User: The target is universal stress protein UspA from Oceanospirillaceae.

Target sequence: MYNTVLVPVDLAEKGYTDKVIEHALHLLSPGGNLILLTALAGYQMPLVGSFFQPGTFDKAVKQVHQKLVEFVNDELPIDAKDCTIKVVEGKPVESILSVAKESQAQVIVMASHKQSKVGYMMIGSIANKVLSHSDIPVMVVKG

Starting binder: SFFSLSPEDLAAVLKDVDILLDVLVQEFPNDPEVVRLAAEIKALINQVLGSTDPEFNRRKLRKIKKKLKKFSKRVKKLEQ

Predicted starting complex, target first:
Amino acid sequence: MYNTVLVPVDLAEKGYTDKVIEHALHLLSPGGNLILLTALAGYQMPLVGSFFQPGTFDKAVKQVHQKLVEFVNDELPIDAKDCTIKVVEGKPVESILSVAKESQAQVIVMASHKQSKVGYMMIGSIANKVLSHSDIPVMVVKG
Amino acid sequence: SFFSLSPEDLAAVLKDVDILLDVLVQEFPNDPEVVRLAAEIKALINQVLGSTDPEFNRRKLRKIKKKLKKFSKRVKKLEQ
């Protein structure tokens, strides 16, 4: 069992997040810290910055955080007050690894991939890159 | 540009754009042009995210870029 578990979450693809969280909760010690993380990656992309005014991203971070709180309370078997909800600006892999270090997470539990169009689950490039670069255990949950 | 991104980076960018469109629609919920352009761009994003066809995606990405320019101009006008 672990005292700090990190779960990357994609609100655009909530499909089996409940299954991912179920596995994360089985790994979490009583009174442990569950961290739900969403990264907003657009800002290394000049294209995104050219269409949106300064400060729009700060509003997006706030809105995504509120949506995560609602998602946890409405759809997951946990209370938002009993976990840590983080929304960060950055590339997904770098953000996942950085938050894992800063929070002293002991395991990362993450989705493998959105459903494949060819009828089998594939490990996505984000999960592959986290597996390749993580200094801590990574559990990849297939849907 | 969209066209130089890996498939994974493109998907991340398009999902972020989808979120940013929602933010601005919430700021200007009664402007028919903002609401319409956001809906059209989100529909195009969904088509690209659901496709592995490079030519189809390239055509849709051109439309997305053109509509984002219009959306940005409209929002800038509304904030004056």

Reply: All structures and binding effects here come from computation, not measurement.

User: What does L68->V do to the binder?

Reply: It makes binding less likely, by the model. Leucine touches the target's F51 and F52, while the shorter valine reaches only F51. Binder V17 and L21 also lose F52. The start remains the incumbent, the best design so far.

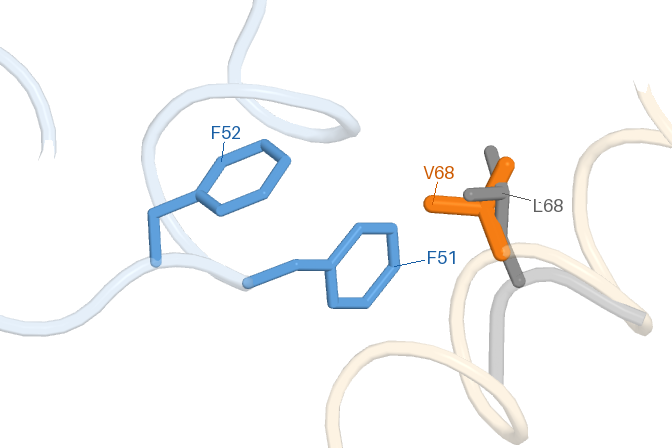
L68->V beside target F51 and F52, with the old side chain gray, the new orange and target residues blue. Each close-up shows one of several predicted models, with close polar atoms joined by dashes; the text counts only contacts that most of the models share.

User: And L20->A?

Reply: The model finds this mutant less likely to bind. Leucine lies against target F52, T56 and F57. Alanine keeps F52 and meets Y43 but loses the other two, probably underfilling a largely hydrophobic patch.

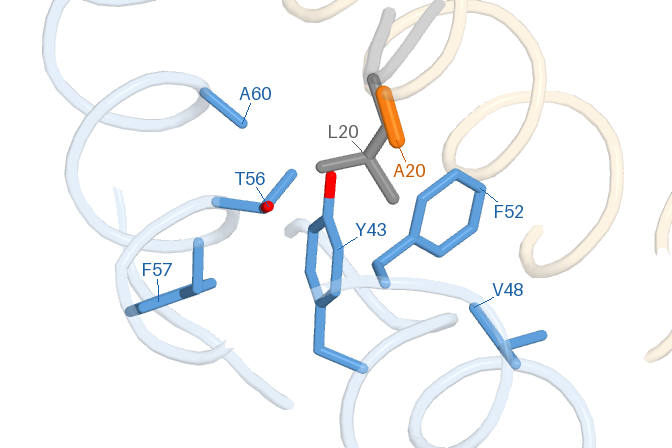
L20->A among target Y43, F52, T56 and F57.

User: What about D16->A?

Reply: Binding is predicted to be more likely, so this becomes the incumbent. Aspartate hydrogen-bonds to the target backbone at A41 and G42; alanine simply rests against G42 and Y43. Those bonds may not repay the cost of partly burying a charge.

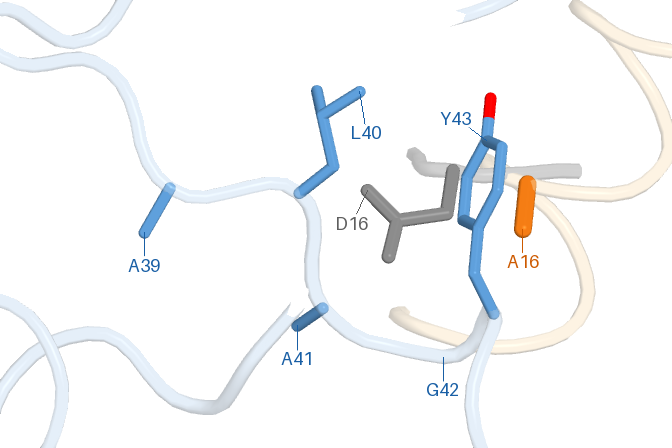
D16->A beside target A41, G42 and Y43.

User: With A16 carried forward, how does V23->L fare?

Reply: It is less likely to bind, by the model. Valine fits against target T56, K59 and A60. Leucine trades T56 and A60 for Q63, suggesting that a longer side chain cannot settle in the same spot.

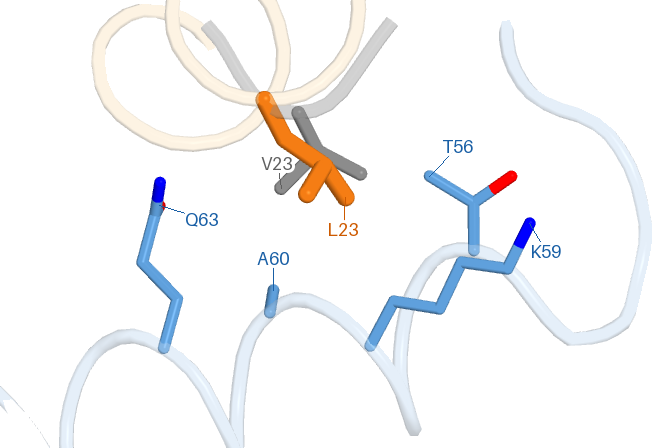
V23->L near target T56, K59, A60 and Q63.

User: Suppose A16->Y, L20->D and K76->H come together?

Reply: The predicted chance of binding falls. Tyrosine reaches target V48, F57 and A60, but aspartate loses leucine's contacts with Y43 and F57 and puts a charge beside F52. Binder H76 has no steady target contact. The aspartate is a plausible cause, though not isolated.

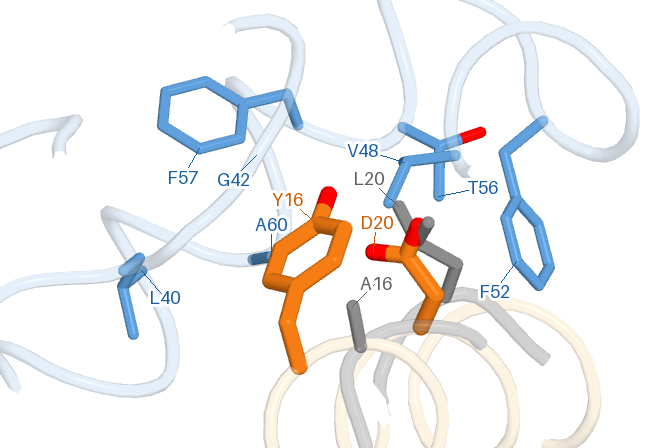
A16->Y and L20->D among target V48, F52, T56 and F57.

User: How about L5->V, V17->R and Q26->K?

Reply: This mutant is far less likely to bind, by the model, and has no reliable placement. The original residues meet target M45, F52 and Q63, respectively. Arginine may suit the hydrophobic patch poorly, but there are no new contacts to confirm that.

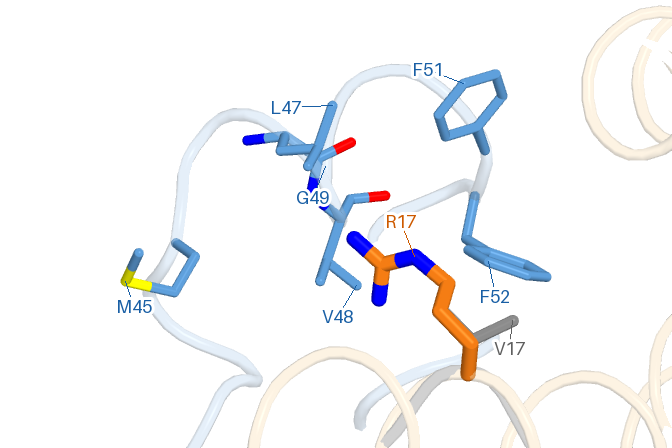
V17->R overlaid on the incumbent's pose, near target L47, V48 and F52.

User: And A12->L, L68->Y and E79->V?

Reply: Predicted binding becomes far less likely, with no trustworthy arrangement of the complex. In the incumbent, A12 meets target A41, L68 meets F51 and F52, and E79 grazes Q53. The two enlarged side chains may crowd the interface.

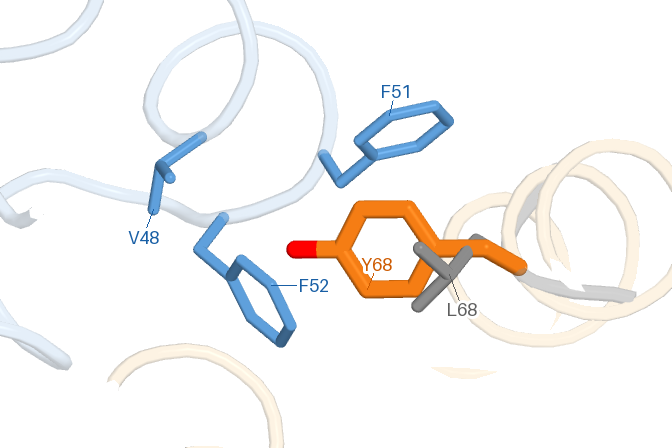
L68->Y overlaid on the incumbent's pose, near target V48, F51 and F52.

User: What of L68->W with E79->F?

Reply: The model rates binding far less likely and cannot place the binder with confidence. Tryptophan might be too bulky for leucine's place against target F51 and F52, though the phenylalanine could also matter.

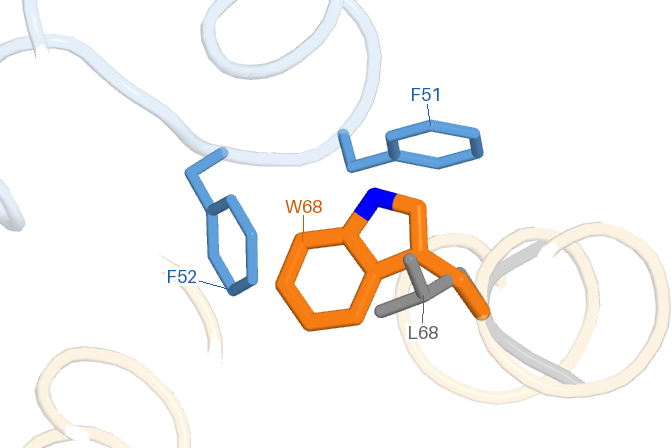
L68->W overlaid on the incumbent's pose, beside target F51 and F52.

User: What happens with V13->F, L20->I and F71->W?

Reply: Binding is far less likely, by the model. Isoleucine keeps target F52 but loses Y43, T56 and F57. Phenylalanine trades target M45 for L47, and tryptophan leans more fully on F52. The loss at position 20 may dominate, although the effects cannot be separated.

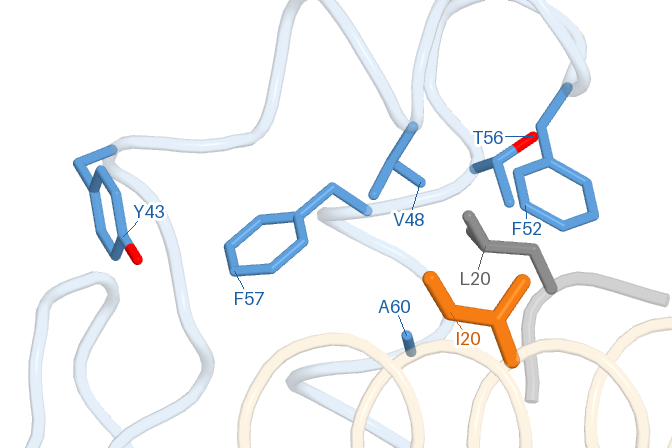
L20->I among target Y43, F52, T56 and F57.

User: And L5->M with L24->S?

Reply: This pair is predicted more likely to bind and becomes the incumbent. Position 5 shifts from target M45 to P46, while serine only brushes F52 and T56, which leucine covered. Binder E8 gains target K129, and binder D9 forms a salt bridge with K91.

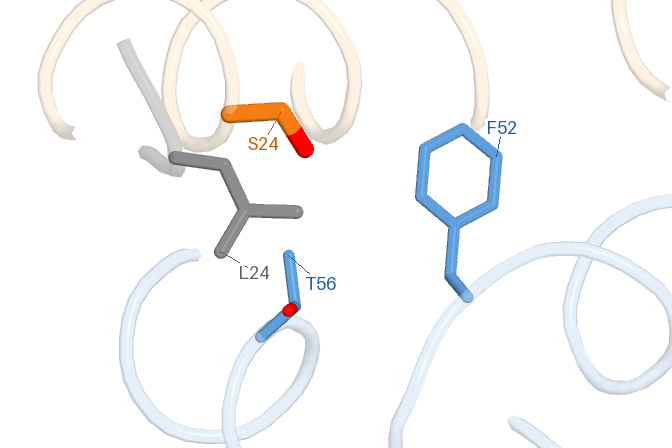
L24->S beside target F52 and T56.

User: What if M5->L restores the leucine?

Reply: The modelled likelihood of binding drops sharply, so M5 stays. Leucine returns from target P46 to M45, and the contacts with K129 and K91 vanish. With S24 present, position 5 matters by itself, perhaps by setting how the first helix sits.

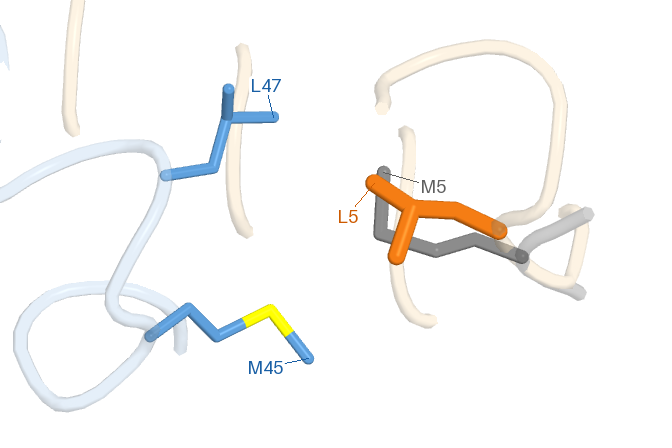
M5->L near target M45 and L47, with the old binder overlaid on the new pose.

User: How do F2->V, V34->I and K65->I fare?

Reply: Together they make binding more likely, by the model, and all join the incumbent. V2 keeps target L47 but releases P46, position 65 moves from target F51 to L47, and I34 has no steady target contact. Hydrophobic cover around L47 may help, but no single substitution earns the credit.

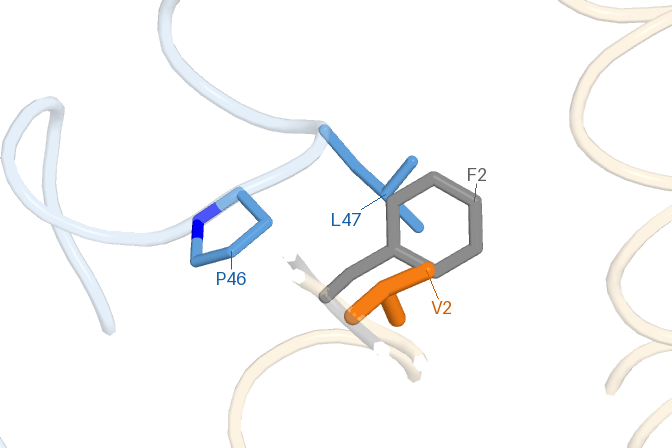
F2->V beside target P46 and L47.

User: What about A12->L with V23->M?

Reply: The prediction is that it is far less likely to bind. Leucine keeps target P92 and adds A41. Methionine trades target T56 for Q63, and binder Q26 loses its hydrogen bond to Q63. This echoes V23->L, though either enlargement could be responsible.

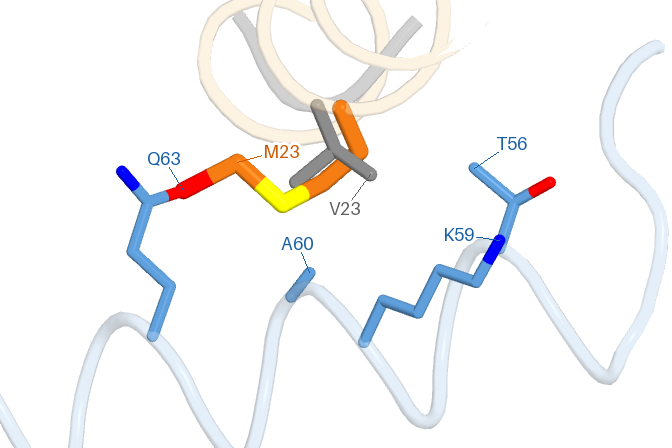
V23->M near target T56, K59, A60 and Q63.

User: And V13->M, A16->M and S24->L?

Reply: Binding is about as likely as before, by the model, so the incumbent stands. M13 adds target P46, M16 adds V48 and F57, and L24 regains F52 and T56. Binder M5 and S72 lose their target contacts, which may offset the gains.

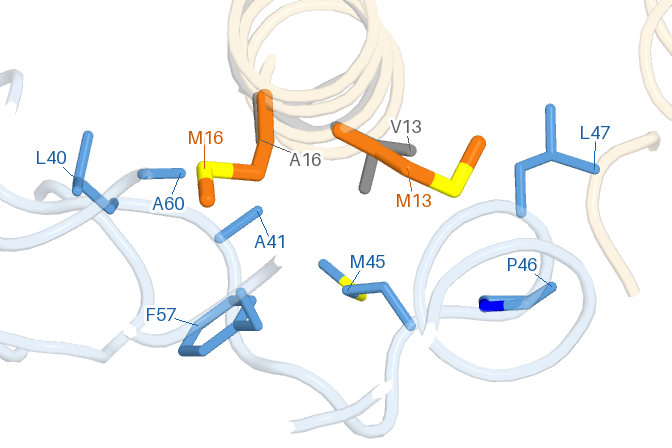
V13->M and A16->M among target L40, A41, M45, P46 and F57.

User: Does S72->A change anything?

Reply: The predicted chance of binding hardly moves, and S72 stays. Both side chains touch target F51, so the hydroxyl appears dispensable.

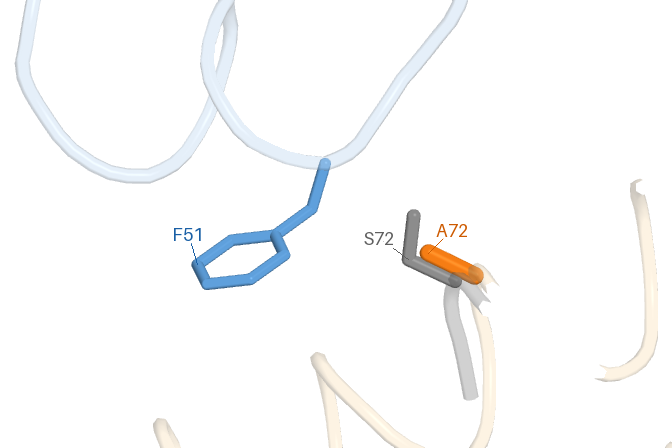
S72->A beside target F51.

User: And M5->V?

Reply: The model finds it about equally likely to bind; M5 stays. Valine keeps target P46, which binder V2 and V13 now also touch. Leucine misses that proline, which may explain why it fares so differently.

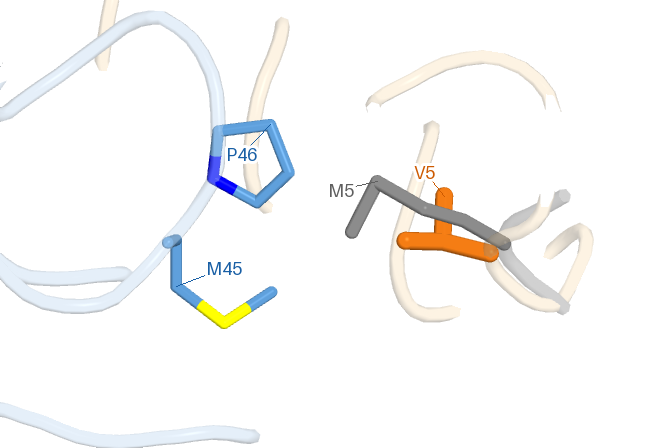
M5->V beside target M45 and P46.

User: What do L21->K and L68->E do?

Reply: They leave the mutant far less likely to bind, by the model, with no dependable bound structure. Both leucines touch target F52, and L68 also meets L47 and F51. Burying charges against these nonpolar side chains is probably costly.

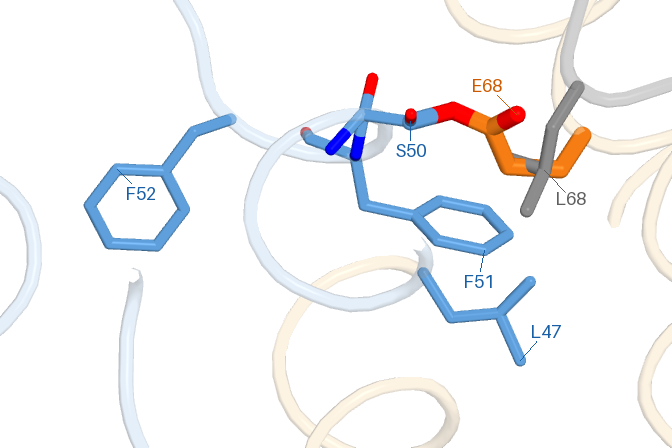
L68->E near target L47, F51 and F52.

User: How about V13->M, N46->D and S72->A?

Reply: Predicted binding is about as likely as the incumbent's, so none is kept. Methionine touches target M45 and L47 just as valine does, and alanine only skims F51. Binder position 46 has no steady target contact either way.

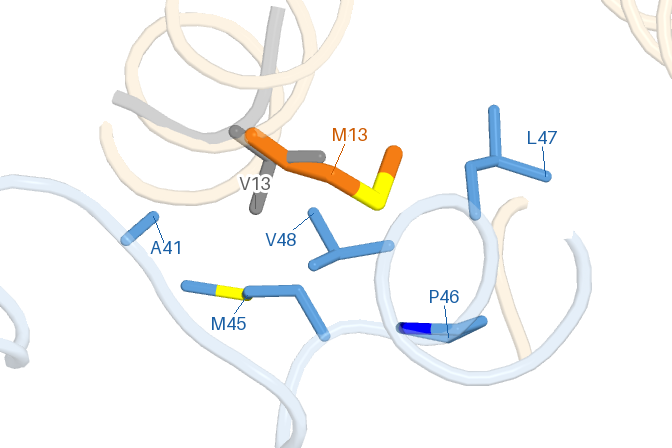
V13->M beside target M45, P46 and L47.

User: And E8->M with L68->S?

Reply: The likelihood of binding is essentially unchanged, by the model, and the incumbent stays. Methionine gives up a hydrogen bond to target S125 and a salt bridge to K129, but still touches both, keeps I126 and adds V93. Serine retains only target F51, while binder F71 picks up F52. Compensation is possible, but the contacts do not clearly explain why this is tolerated when L68->V is not.

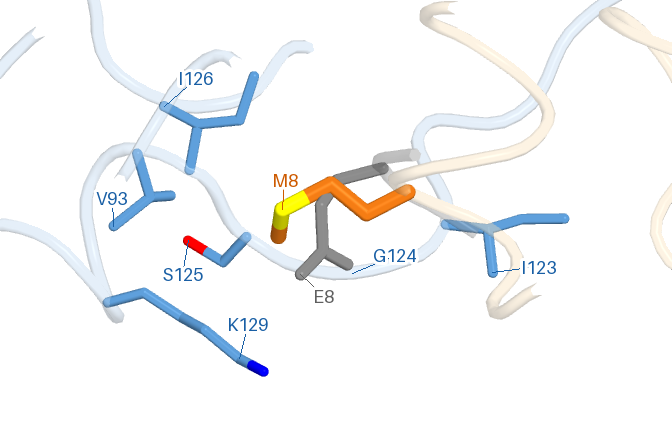
E8->M among target V93, S125, I126 and K129.

User: Which design is best overall?

Reply: The incumbent carrying F2->V, L5->M, D16->A, L24->S, V34->I and K65->I. By the model it is far more likely to bind than the start, and its interface is confidently predicted.

Final binder: SVFSMSPEDLAAVLKAVDILLDVSVQEFPNDPEIVRLAAEIKALINQVLGSTDPEFNRRKLRKIIKKLKKFSKRVKKLEQ

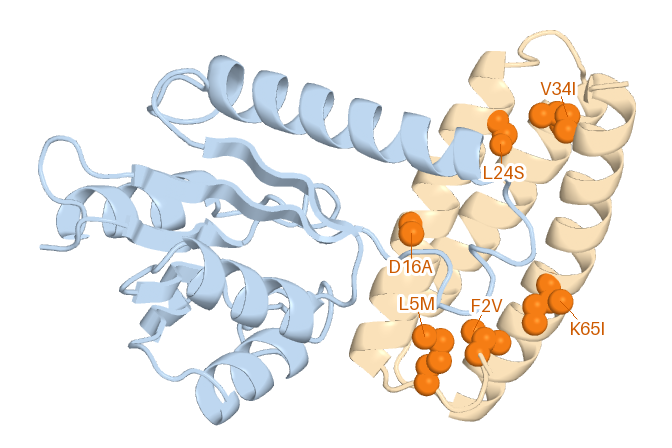
The final complex, with the target pale blue, the binder pale orange and side chains that differ from the start as orange spheres.

User: What does this target want from a binder?

Reply: The predictions favor medium-sized hydrophobic side chains against the target loop from M45 to F52, supplied by binder V13, V17, L21, I65 and L68. Leucine is preferred at position 20, where it spans target F52, T56 and F57, and compact valine at 23. Alanine beats aspartate at 16, and position 5 favors methionine or valine, which reach target P46, over leucine.

Around this core, binder E8, D9, K15 and E27 pair with target K129, K91, D10 and K59, respectively, though the E8 salt bridge can be lost in at least one combination.

The predictions disfavor alanine at 20, longer side chains at 23 and valine at 68. Charges at 17, 20, 21 or 68, large aromatics at 68 and leucine at 12 also look best avoided, although that evidence comes only from combined substitutions.